# Fitting a helical minibinder to bacteriohemerythrin

This site on a Burkholderiales bacteriohemerythrin posed a problem of mixed chemistry. Its helices displayed aromatic rings alongside small polar and charged side chains, so a binder had to cover greasy surface without leaving buried polar groups unpaired.

Target sequence: MTTSLRQPRHSVVDWSDAHALGLEEIDAQHRLLFDLINDLWHHLVRRSARTDVQATLTALERCALSHFATEETFMRVTGYPHLAAHMAEHADFVDRIGREKTAVMRDQPLSFDLLSYLKGWLSDHILRADADFTRMARIAHGALASPHTSEPPSPSFWQRLRGWW

Starting binder, 72 residues with two helices: MKLSKKERKKVIRKILRLFKKNHKKQEKNFEELKKEIGDKNPELRKKIKRLRKSLGKTHEKHMKEGKEELKR

Modelled complex:
């Protein structure tokens, strides 16, 4: 009993409607990050050349940094109370990619465990932390969100912000 | 804590400056990434371009709406 078997998570968590936060451009950015992680999975399966693996890891790192900076800017200007914890999660994700880039640069193979971690991390982060931010913004504006309500266009970022100050 | 109209406009201008600063960092990041990746992976470059475009649309929308808020 004392040795826990290391089971890889079921390795592929594809984008699904459950990941949709209802913010068109943010959802599109999340889909693109999933696409880049899926490219790393394909590199692992195909045993792609090191240069292709490095290019994809670099792209994932830099695209994630830009996406996270945008999210953090929204959270900062709205006064989101869990910003520091959210930024720490973002930093951990980027740090893990950076460590893999170093390992691959030193001719170590692409890690199955890392890819499982990254995909699970992104899914969990969206479903939990990004959804929490979206929910709190809707509550601050007094709107009851219905996924399929035929209301006028959702309140803009700036309309939501007016309710917070 | 209701802000006066003047105080509200100051906050909006600060927010617009923060969005501009973030966008400038993004564009620098993408220019550096473009140089680093080069031309050797066209499908990867397409994905990067799509993300850059999506972030650009986010920026443009918030700048436009924020400028309208300044007029209110």
């Amino acid at each position: 009993m004392t040795t826990s078997l290391r089971q890889p998570r079921h390795s592929v968590v594809d984008w699904s409607d459950a990941h949709a936060l209802g913010l068109e451009e943010i959802d599109a950015q999340h889909r693109l990050l999933f696409d880049l992680i899926n490219d790393l999975w394909h590199h692992l399966v195909r045993r792609s050349a090191r240069t292709d693996v490095q290019a994809t890891l670099t792209a994932l790192e830099r695209c994630a940094l830009s996406h996270f900076a945008t999210e953090e800017t929204f959270m900062r200007v709205t006064g989101y109370p869990h910003l520091a914890a959210h930024m720490a999660e973002h930093a951990d994700f980027v740090d893990r990619i950076g460590r893999e880039k170093t390992a691959v640069m030193r001719d170590q193979p692409l890690s199955f465990d890392l890819l499982s971690y990254l995909k699970g991390w992104l899914s969990d982060h969206i479903l939990r932390a990004d959804a929490d931010f979206t929910r709190m913004a809707r509550i601050a504006h007094g709107a009851l969100a219905s996924p399929h309500t035929s209301e006028p266009p959702s309140p803009s970022f700036w309309q939501r912000l007016r309710g917070w100050w | 804590m209701k802000l006066s109209k003047k105080e509200r406009k100051k906050v909006i201008r600060k927010i617009l400056r923060l969005f501009k600063k973030n966008h400038k960092k993004q564009e620098k990041n993408f220019e550096e990434l473009k140089k680093e990746i080069g031309d050797k992976n066209p499908e990867l470059r397409k994905k990067i371009k799509r993300l850059r475009k999506s972030l650009g649309k986010t920026h443009e929308k918030h700048m436009k709406e924020g400028k309208e808020e300044l007029k209110r």

All structures and binding effects described here were predicted by a model, not measured at the bench. Each design was made from, and compared with, the best one so far, called the baseline.

## Design 1: F19Y, N41D, L55N

Binder F19, on the first helix, lay among target T73, F74, F157 and W158. Binder N41, in the connecting loop, grazed target D52, and L55, on the second helix, met target Q29 and S66. The triple mutant was predicted to bind far more weakly. It could not be placed reliably, so no contacts explained the loss.

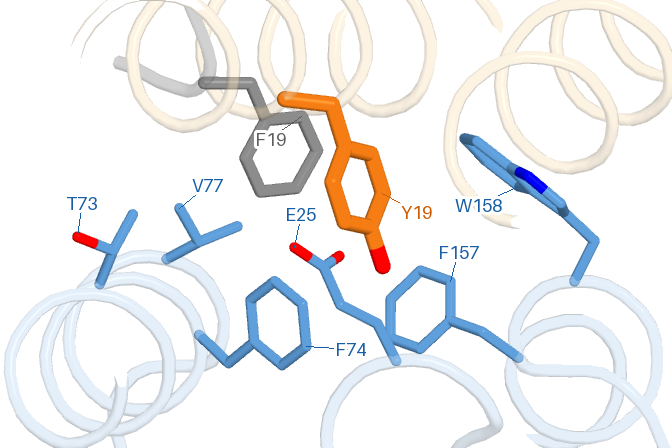
Binder F19Y, with the old side chain gray, the new one orange, and target residues including F74, F157 and W158 blue. Each close-up shows one of several predicted models, with close polar atoms joined by dashes; the text follows the consensus of the predictions, so the two can differ.

## Design 2: E32H, E36Y, L55M

Both binder glutamates, on the first helix, formed salt bridges with target R62, while L55 touched target Q29 and S66. The modelled interface deteriorated. H32 had no stable partner, Y36 leaned on target A55 and T58, and M55 kept only target Q29. Lost charge pairing or altered packing could have been responsible.

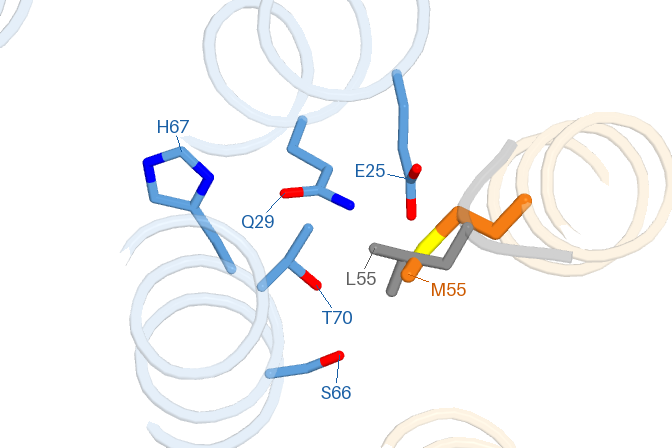
Binder L55M near target Q29 and S66.

## Design 3: F19S, N22L, Q26P

Binder F19 sat against the target's aromatic cluster. N22 and Q26 hydrogen-bonded to target T70, with N22 also touching target A69. Predicted binding weakened. S19 only skimmed target T73 and V77, L22 met target T73, and P26 met target S66. Losing the ring probably hurt, as might a proline within a helix.

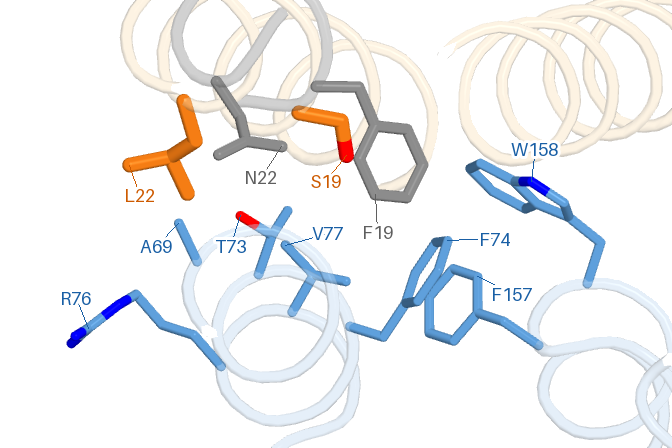
Binder F19S and N22L with target A69, T73, F74 and W158.

## Design 4: F19S, N29R, L55F

These mutations replaced the binder's F19 at the aromatic cluster, N29 with its hydrogen bonds to target R62 and S66, and L55 against target Q29 and S66. The modelled interface deteriorated severely, leaving no trustworthy pose. Arginine beside target R62 may have been repulsive, but the effects could not be separated.

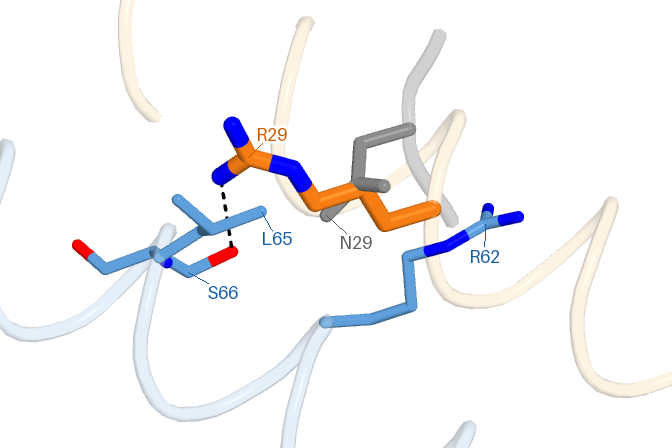
Binder N29R beside target R62, L65 and S66.

## Design 5: T58Q

Binder T58, on the second helix, touched target E25 and F74 and hydrogen-bonded to target Q29. With glutamine the design was predicted to bind more tightly, and it became the baseline. Q58 lay along target E24 and E25, while binder K47 gained a salt bridge to target D35. The longer, neutral polar side chain may have suited this acidic edge.

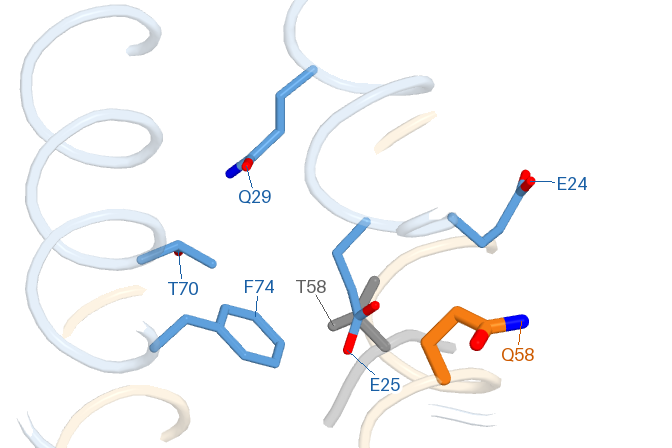
Binder T58Q among target E24, E25, Q29 and F74.

## Design 6: E36L

Binder E36 now rested on target T58 and paired with target R62. Leucine made predicted binding much weaker. It hardly reached either residue, and binder L18 and N22 lost their packing with target V77 and T73. This suggested a poorer seating of the first helix, beyond the missing charge.

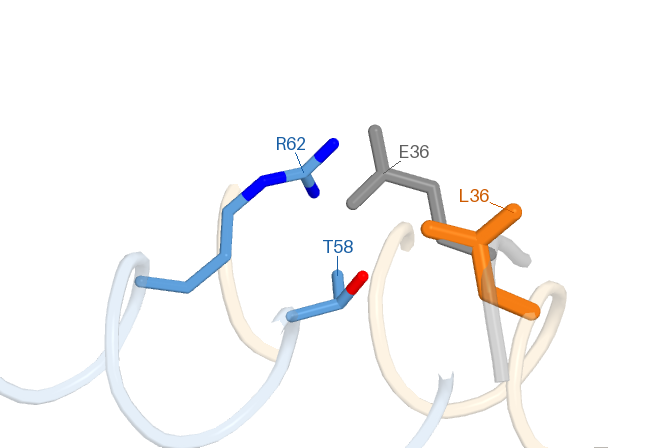
Binder E36L beside target T58 and R62.

## Design 7: Q26M

Binder Q26 hydrogen-bonded to target T70. Exchanging it for methionine left predicted binding about the same, and the baseline stood. M26 merely brushed target Q29, S66 and T70, so that hydrogen bond apparently contributed little.

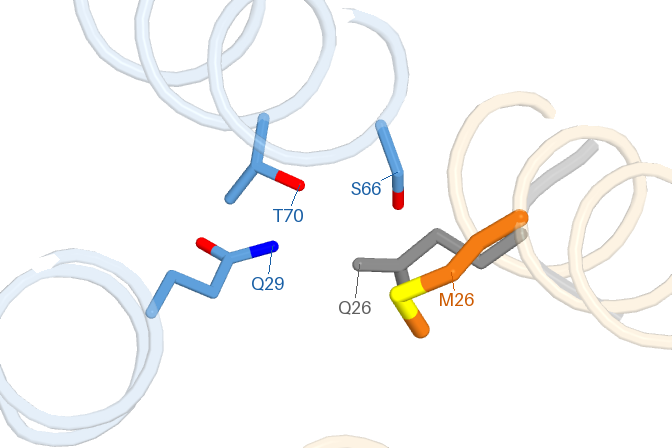
Binder Q26M near target Q29, S66 and T70.

## Design 8: L55I

Binder L55 lay against target E25 and Q29. Its isomer was predicted to bind more weakly. I55 contacted target Q29 and S66, while binder N22 exchanged target T70 and T73 for A69. Isoleucine branches closer to the backbone, and that difference in shape may have disturbed the neighbouring fit.

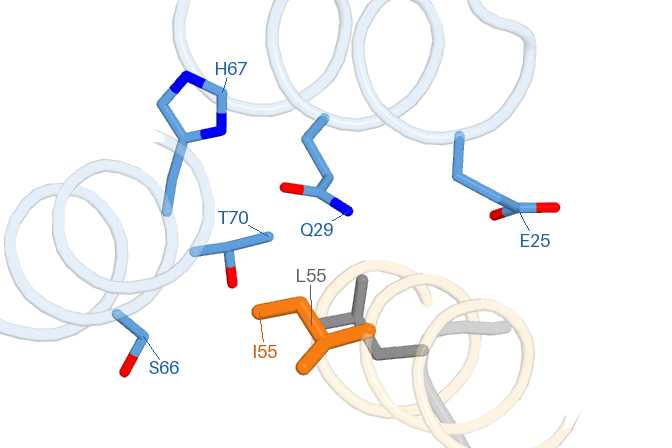
Binder L55I among target E25, Q29, S66 and T70.

## Design 9: E36Q

This mutation neutralized binder E36, which touched target T58 and formed a salt bridge with target R62. The modelled interface held steady, and glutamate was retained. Q36 still met target T58 and hydrogen-bonded to the arginine, suggesting that the charge itself was dispensable.

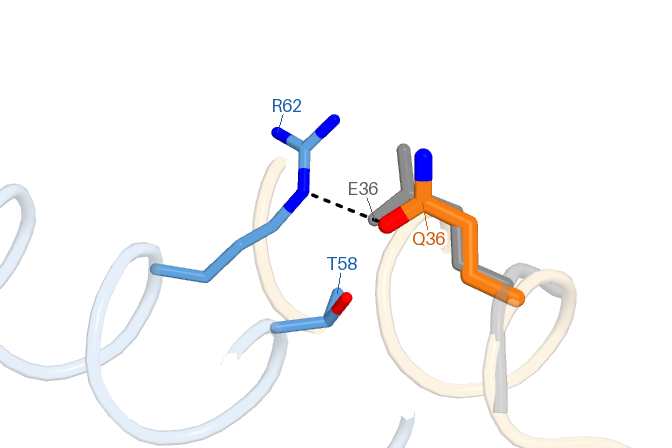
Binder E36Q with target T58 and R62.

## Design 10: V11A, N29E, S54I

Binder V11 and S54 made only glancing contact with target W165 and A28, respectively, while N29 hydrogen-bonded to target R62. The modelled interface improved, and all three mutations were carried forward. A11 had no lasting contact, E29 formed a salt bridge with target R62, and I54 settled onto target A28. Either the ion pair or the covered methyl group could have helped.

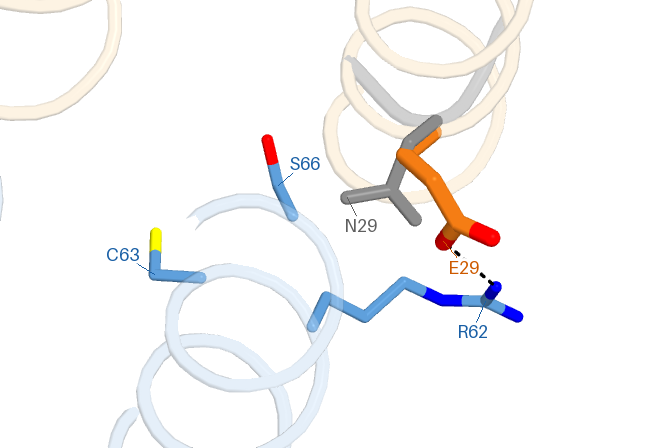
Binder N29E near target R62, C63 and S66.

## Design 11: K2I, L16F, I54V

Binder K2, in the N-terminal loop, touched target W165, L16 touched target W158, and I54 covered target A28. Predicted binding was essentially unchanged, so the baseline stayed. I2 and F16 lacked steady partners, and V54 only grazed target E24 and A28. A new contact between binder I15 and target W165 may have compensated.

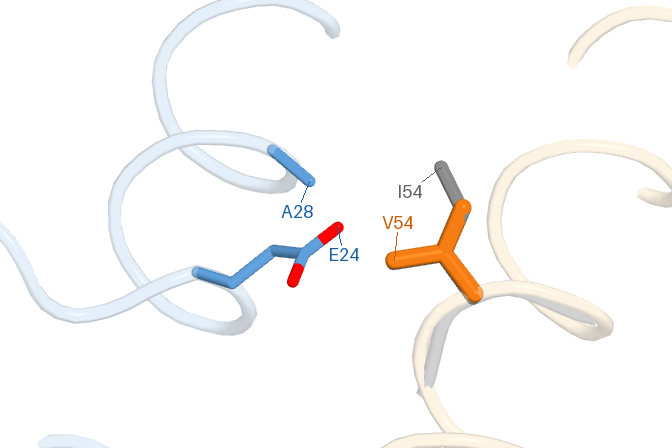
Binder I54V beside target E24 and A28.

## Design 12: E29N

This reversion removed the salt bridge from binder E29 to target R62. The design was predicted to bind about as tightly and was not adopted. N29 sat loosely by target R62, L65 and S66. The ion pair therefore seemed an unlikely source of the gain in design 10, leaving binder position 54 a plausible but unproven one.

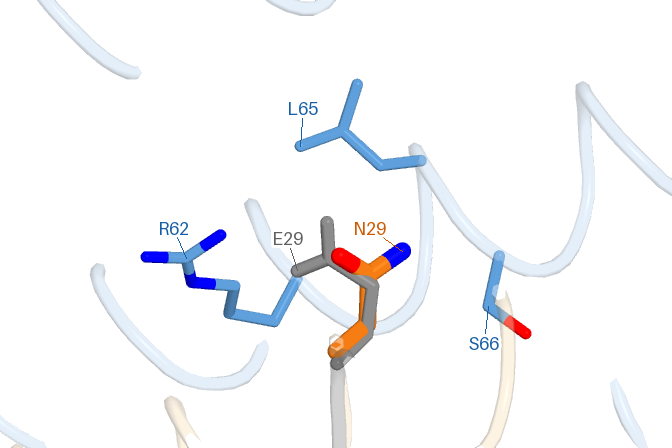
Binder E29N with target R62, L65 and S66.

## Design 13: R8E, H62N, G66Y

Binder R8 lay on target W165, and G66 just reached target W158. Binder H62 touched target E25 and F157, hydrogen-bonded to that glutamate, and made a backbone hydrogen bond to target W158. The modelled interface deteriorated. The pose shifted, no new residue held a contact, and binder I12, L16 and F19 lost tryptophan contacts. A loosened grip on the aromatic patch was the likely cost.

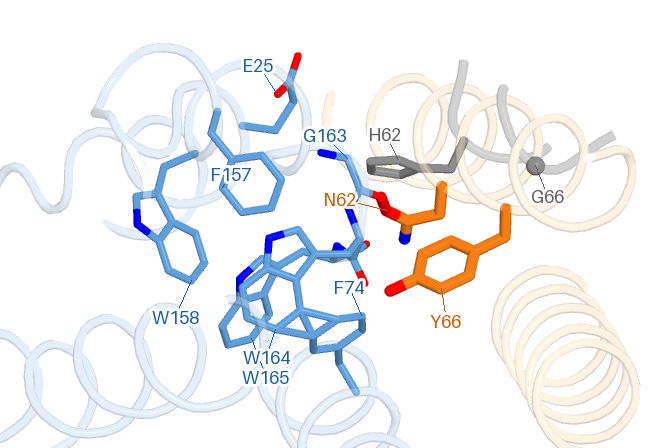
Binder H62N and G66Y with target E25, F157, W158 and W165.

## Design 14: L16F, E32K, L55Y

Binder L16 contacted target W158, E32 skimmed target R62, and L55 met target E25 and Q29. Far weaker binding was predicted. F16 kept the tryptophan, K32 lay against target R62, and Y55 met target Q29, S66 and H67, hydrogen-bonding to the target backbone at C63 and H67. The ring's bulk, or lysine beside arginine, may have outweighed those new bonds.

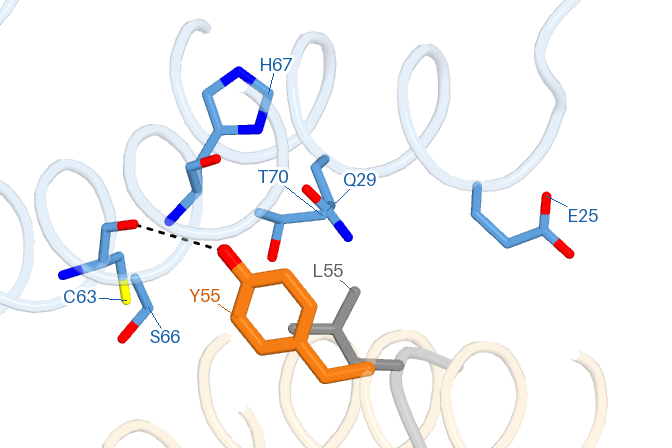
Binder L55Y among target Q29, C63, S66 and H67.

## Design 15: A11V, Q58I, H62D

Binder A11 had no regular partner, Q58 lay along target E24 and E25 with a hydrogen bond to the former, and H62 engaged target E25, F157 and W158. The modelled interface deteriorated sharply. V11 brushed target W165, and I58 kept the packing without the hydrogen bond. D62 retained its backbone bond but put a carboxylate near target E25, a probable source of repulsion.

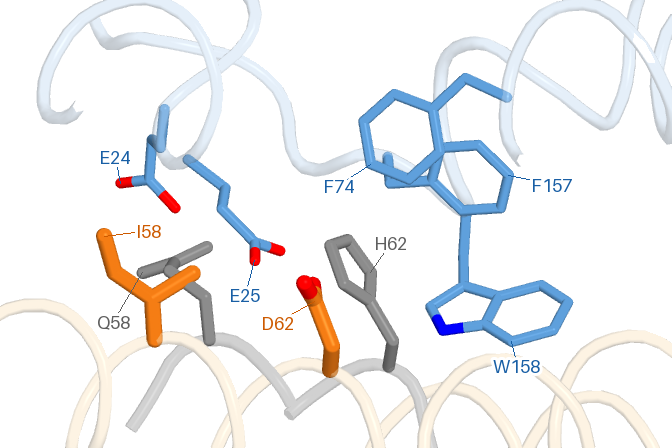
Binder H62D and Q58I near target E24, E25, F157 and W158.

## Design 16: I15S, N22L, K24E

On the binder's first helix, I15 touched target V77 and W158, N22 hydrogen-bonded to target T70 and met target T73, and K24 made no consistent contact. This combination was predicted to bind more tightly and became the baseline. S15 kept the same partners, L22 spread over target A69, T70 and T73, and binder E24 stayed free. Leucine plausibly suited those methyl-bearing residues, although it was never tested alone and had not rescued design 3.

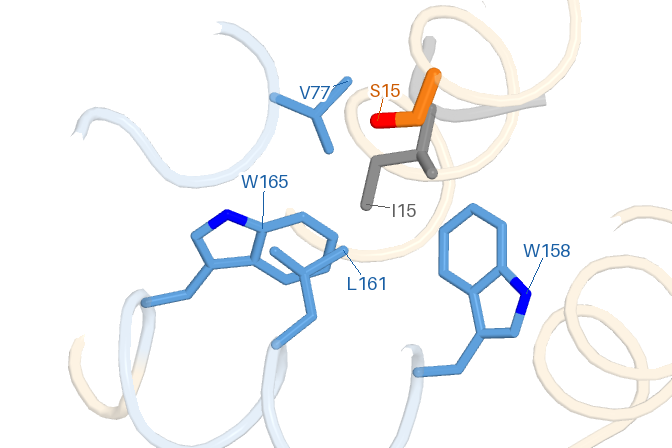
Binder I15S with target V77, W158, L161 and W165.

## Design 17: S15I, E29N, I37L

Binder S15 contacted target V77 and W158, E29 now scarcely reached target R62, and I37 rested on target A55. Predicted binding hardly moved, and the baseline was kept. I15 added target W165, N29 hydrogen-bonded to target R62, and L37 held target A55. Packing lost by binder L44 and I48 may have offset the additions.

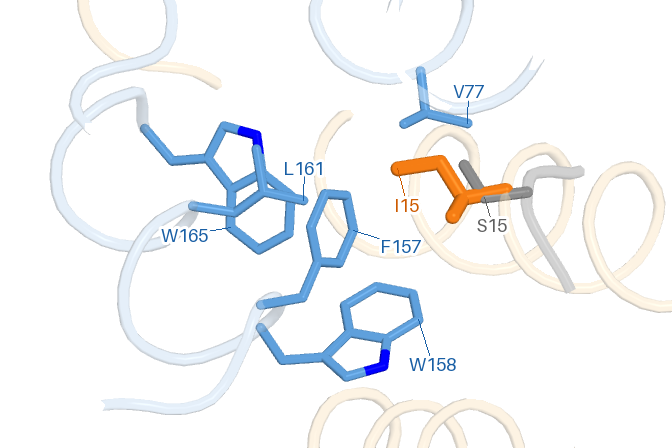
Binder S15I among target V77, F157, W158 and W165.

## Design 18: I37L

Here binder I37, against target A55, was mutated alone. The modelled interface was comparable, and isoleucine stayed. L37 touched the same alanine, which apparently accepted either branching pattern.

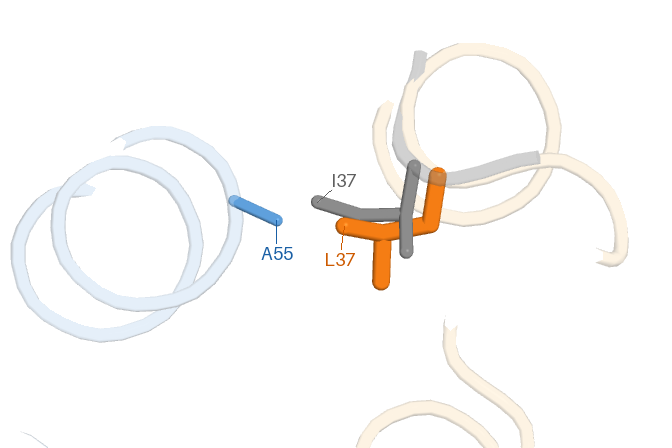
Binder I37L beside target A55.

## Design 19: E36I

Binder E36 still formed its salt bridge with target R62. The isoleucine variant was predicted to bind about equally well and did not displace the baseline. I36 rested on target T58, perhaps making up for the lost pairing. The contacts did not fully explain why leucine had cost so much on an earlier baseline.

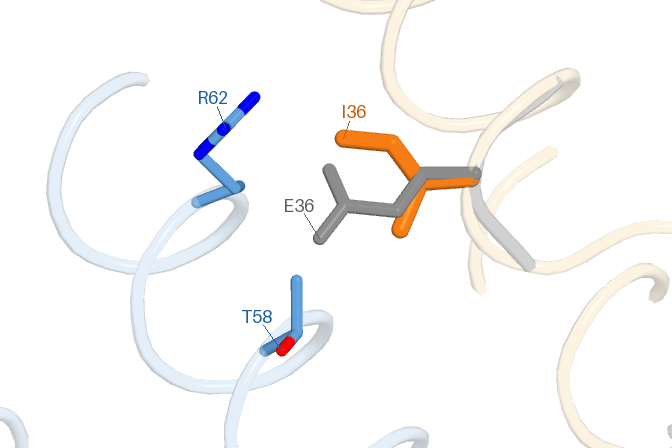
Binder E36I near target T58 and R62.

## The final design

Design 16 was the best overall, carrying V11A, I15S, N22L, K24E, N29E, S54I and T58Q. It was predicted to bind far more tightly than the starting binder, with a confidently modelled interface.

Final sequence: MKLSKKERKKAIRKSLRLFKKLHEKQEKEFEELKKEIGDKNPELRKKIKRLRKILGKQHEKHMKEGKEELKR

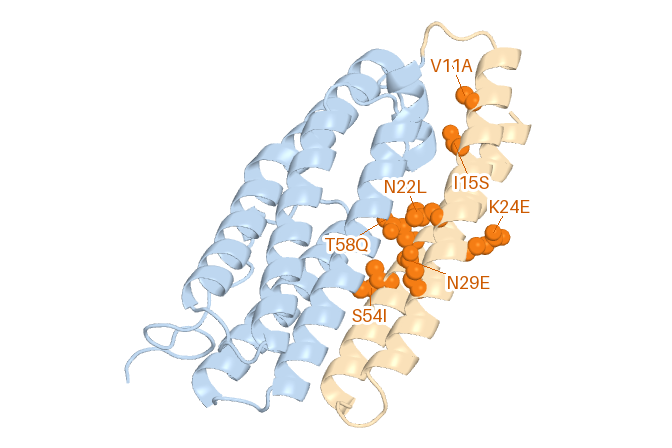
The whole final complex, with the target pale blue, the binder pale orange and side chains that differ from the start as orange spheres.

## What this target wants from a binder

The predictions favored hydrophobic cover for the target's aromatic patch. Binder F19 lay against target F74, F157 and W158, with binder I12 and L16 extending over the tryptophans. Every design replacing F19 fared worse, though always alongside other mutations. Aliphatic residues at binder positions 22 and 54, facing the target's alanines and threonines, each arrived in a combination that improved the model.

Against target Q29, the predictions favored leucine at binder position 55. Even isoleucine weakened predicted binding, and asparagine, methionine and aromatic rings appeared there only in losing combinations. Beside acidic target E24 and E25, they favored binder Q58, the only gain isolated to one mutation, and keeping binder H62. An added negative charge there looked worth avoiding.

The models were more permissive at binder positions 26, 29 and 37, and salt bridges to target R62 appeared optional. Binder position 36 accepted glutamate, glutamine or isoleucine in the backgrounds tried, but the predictions argued against leucine.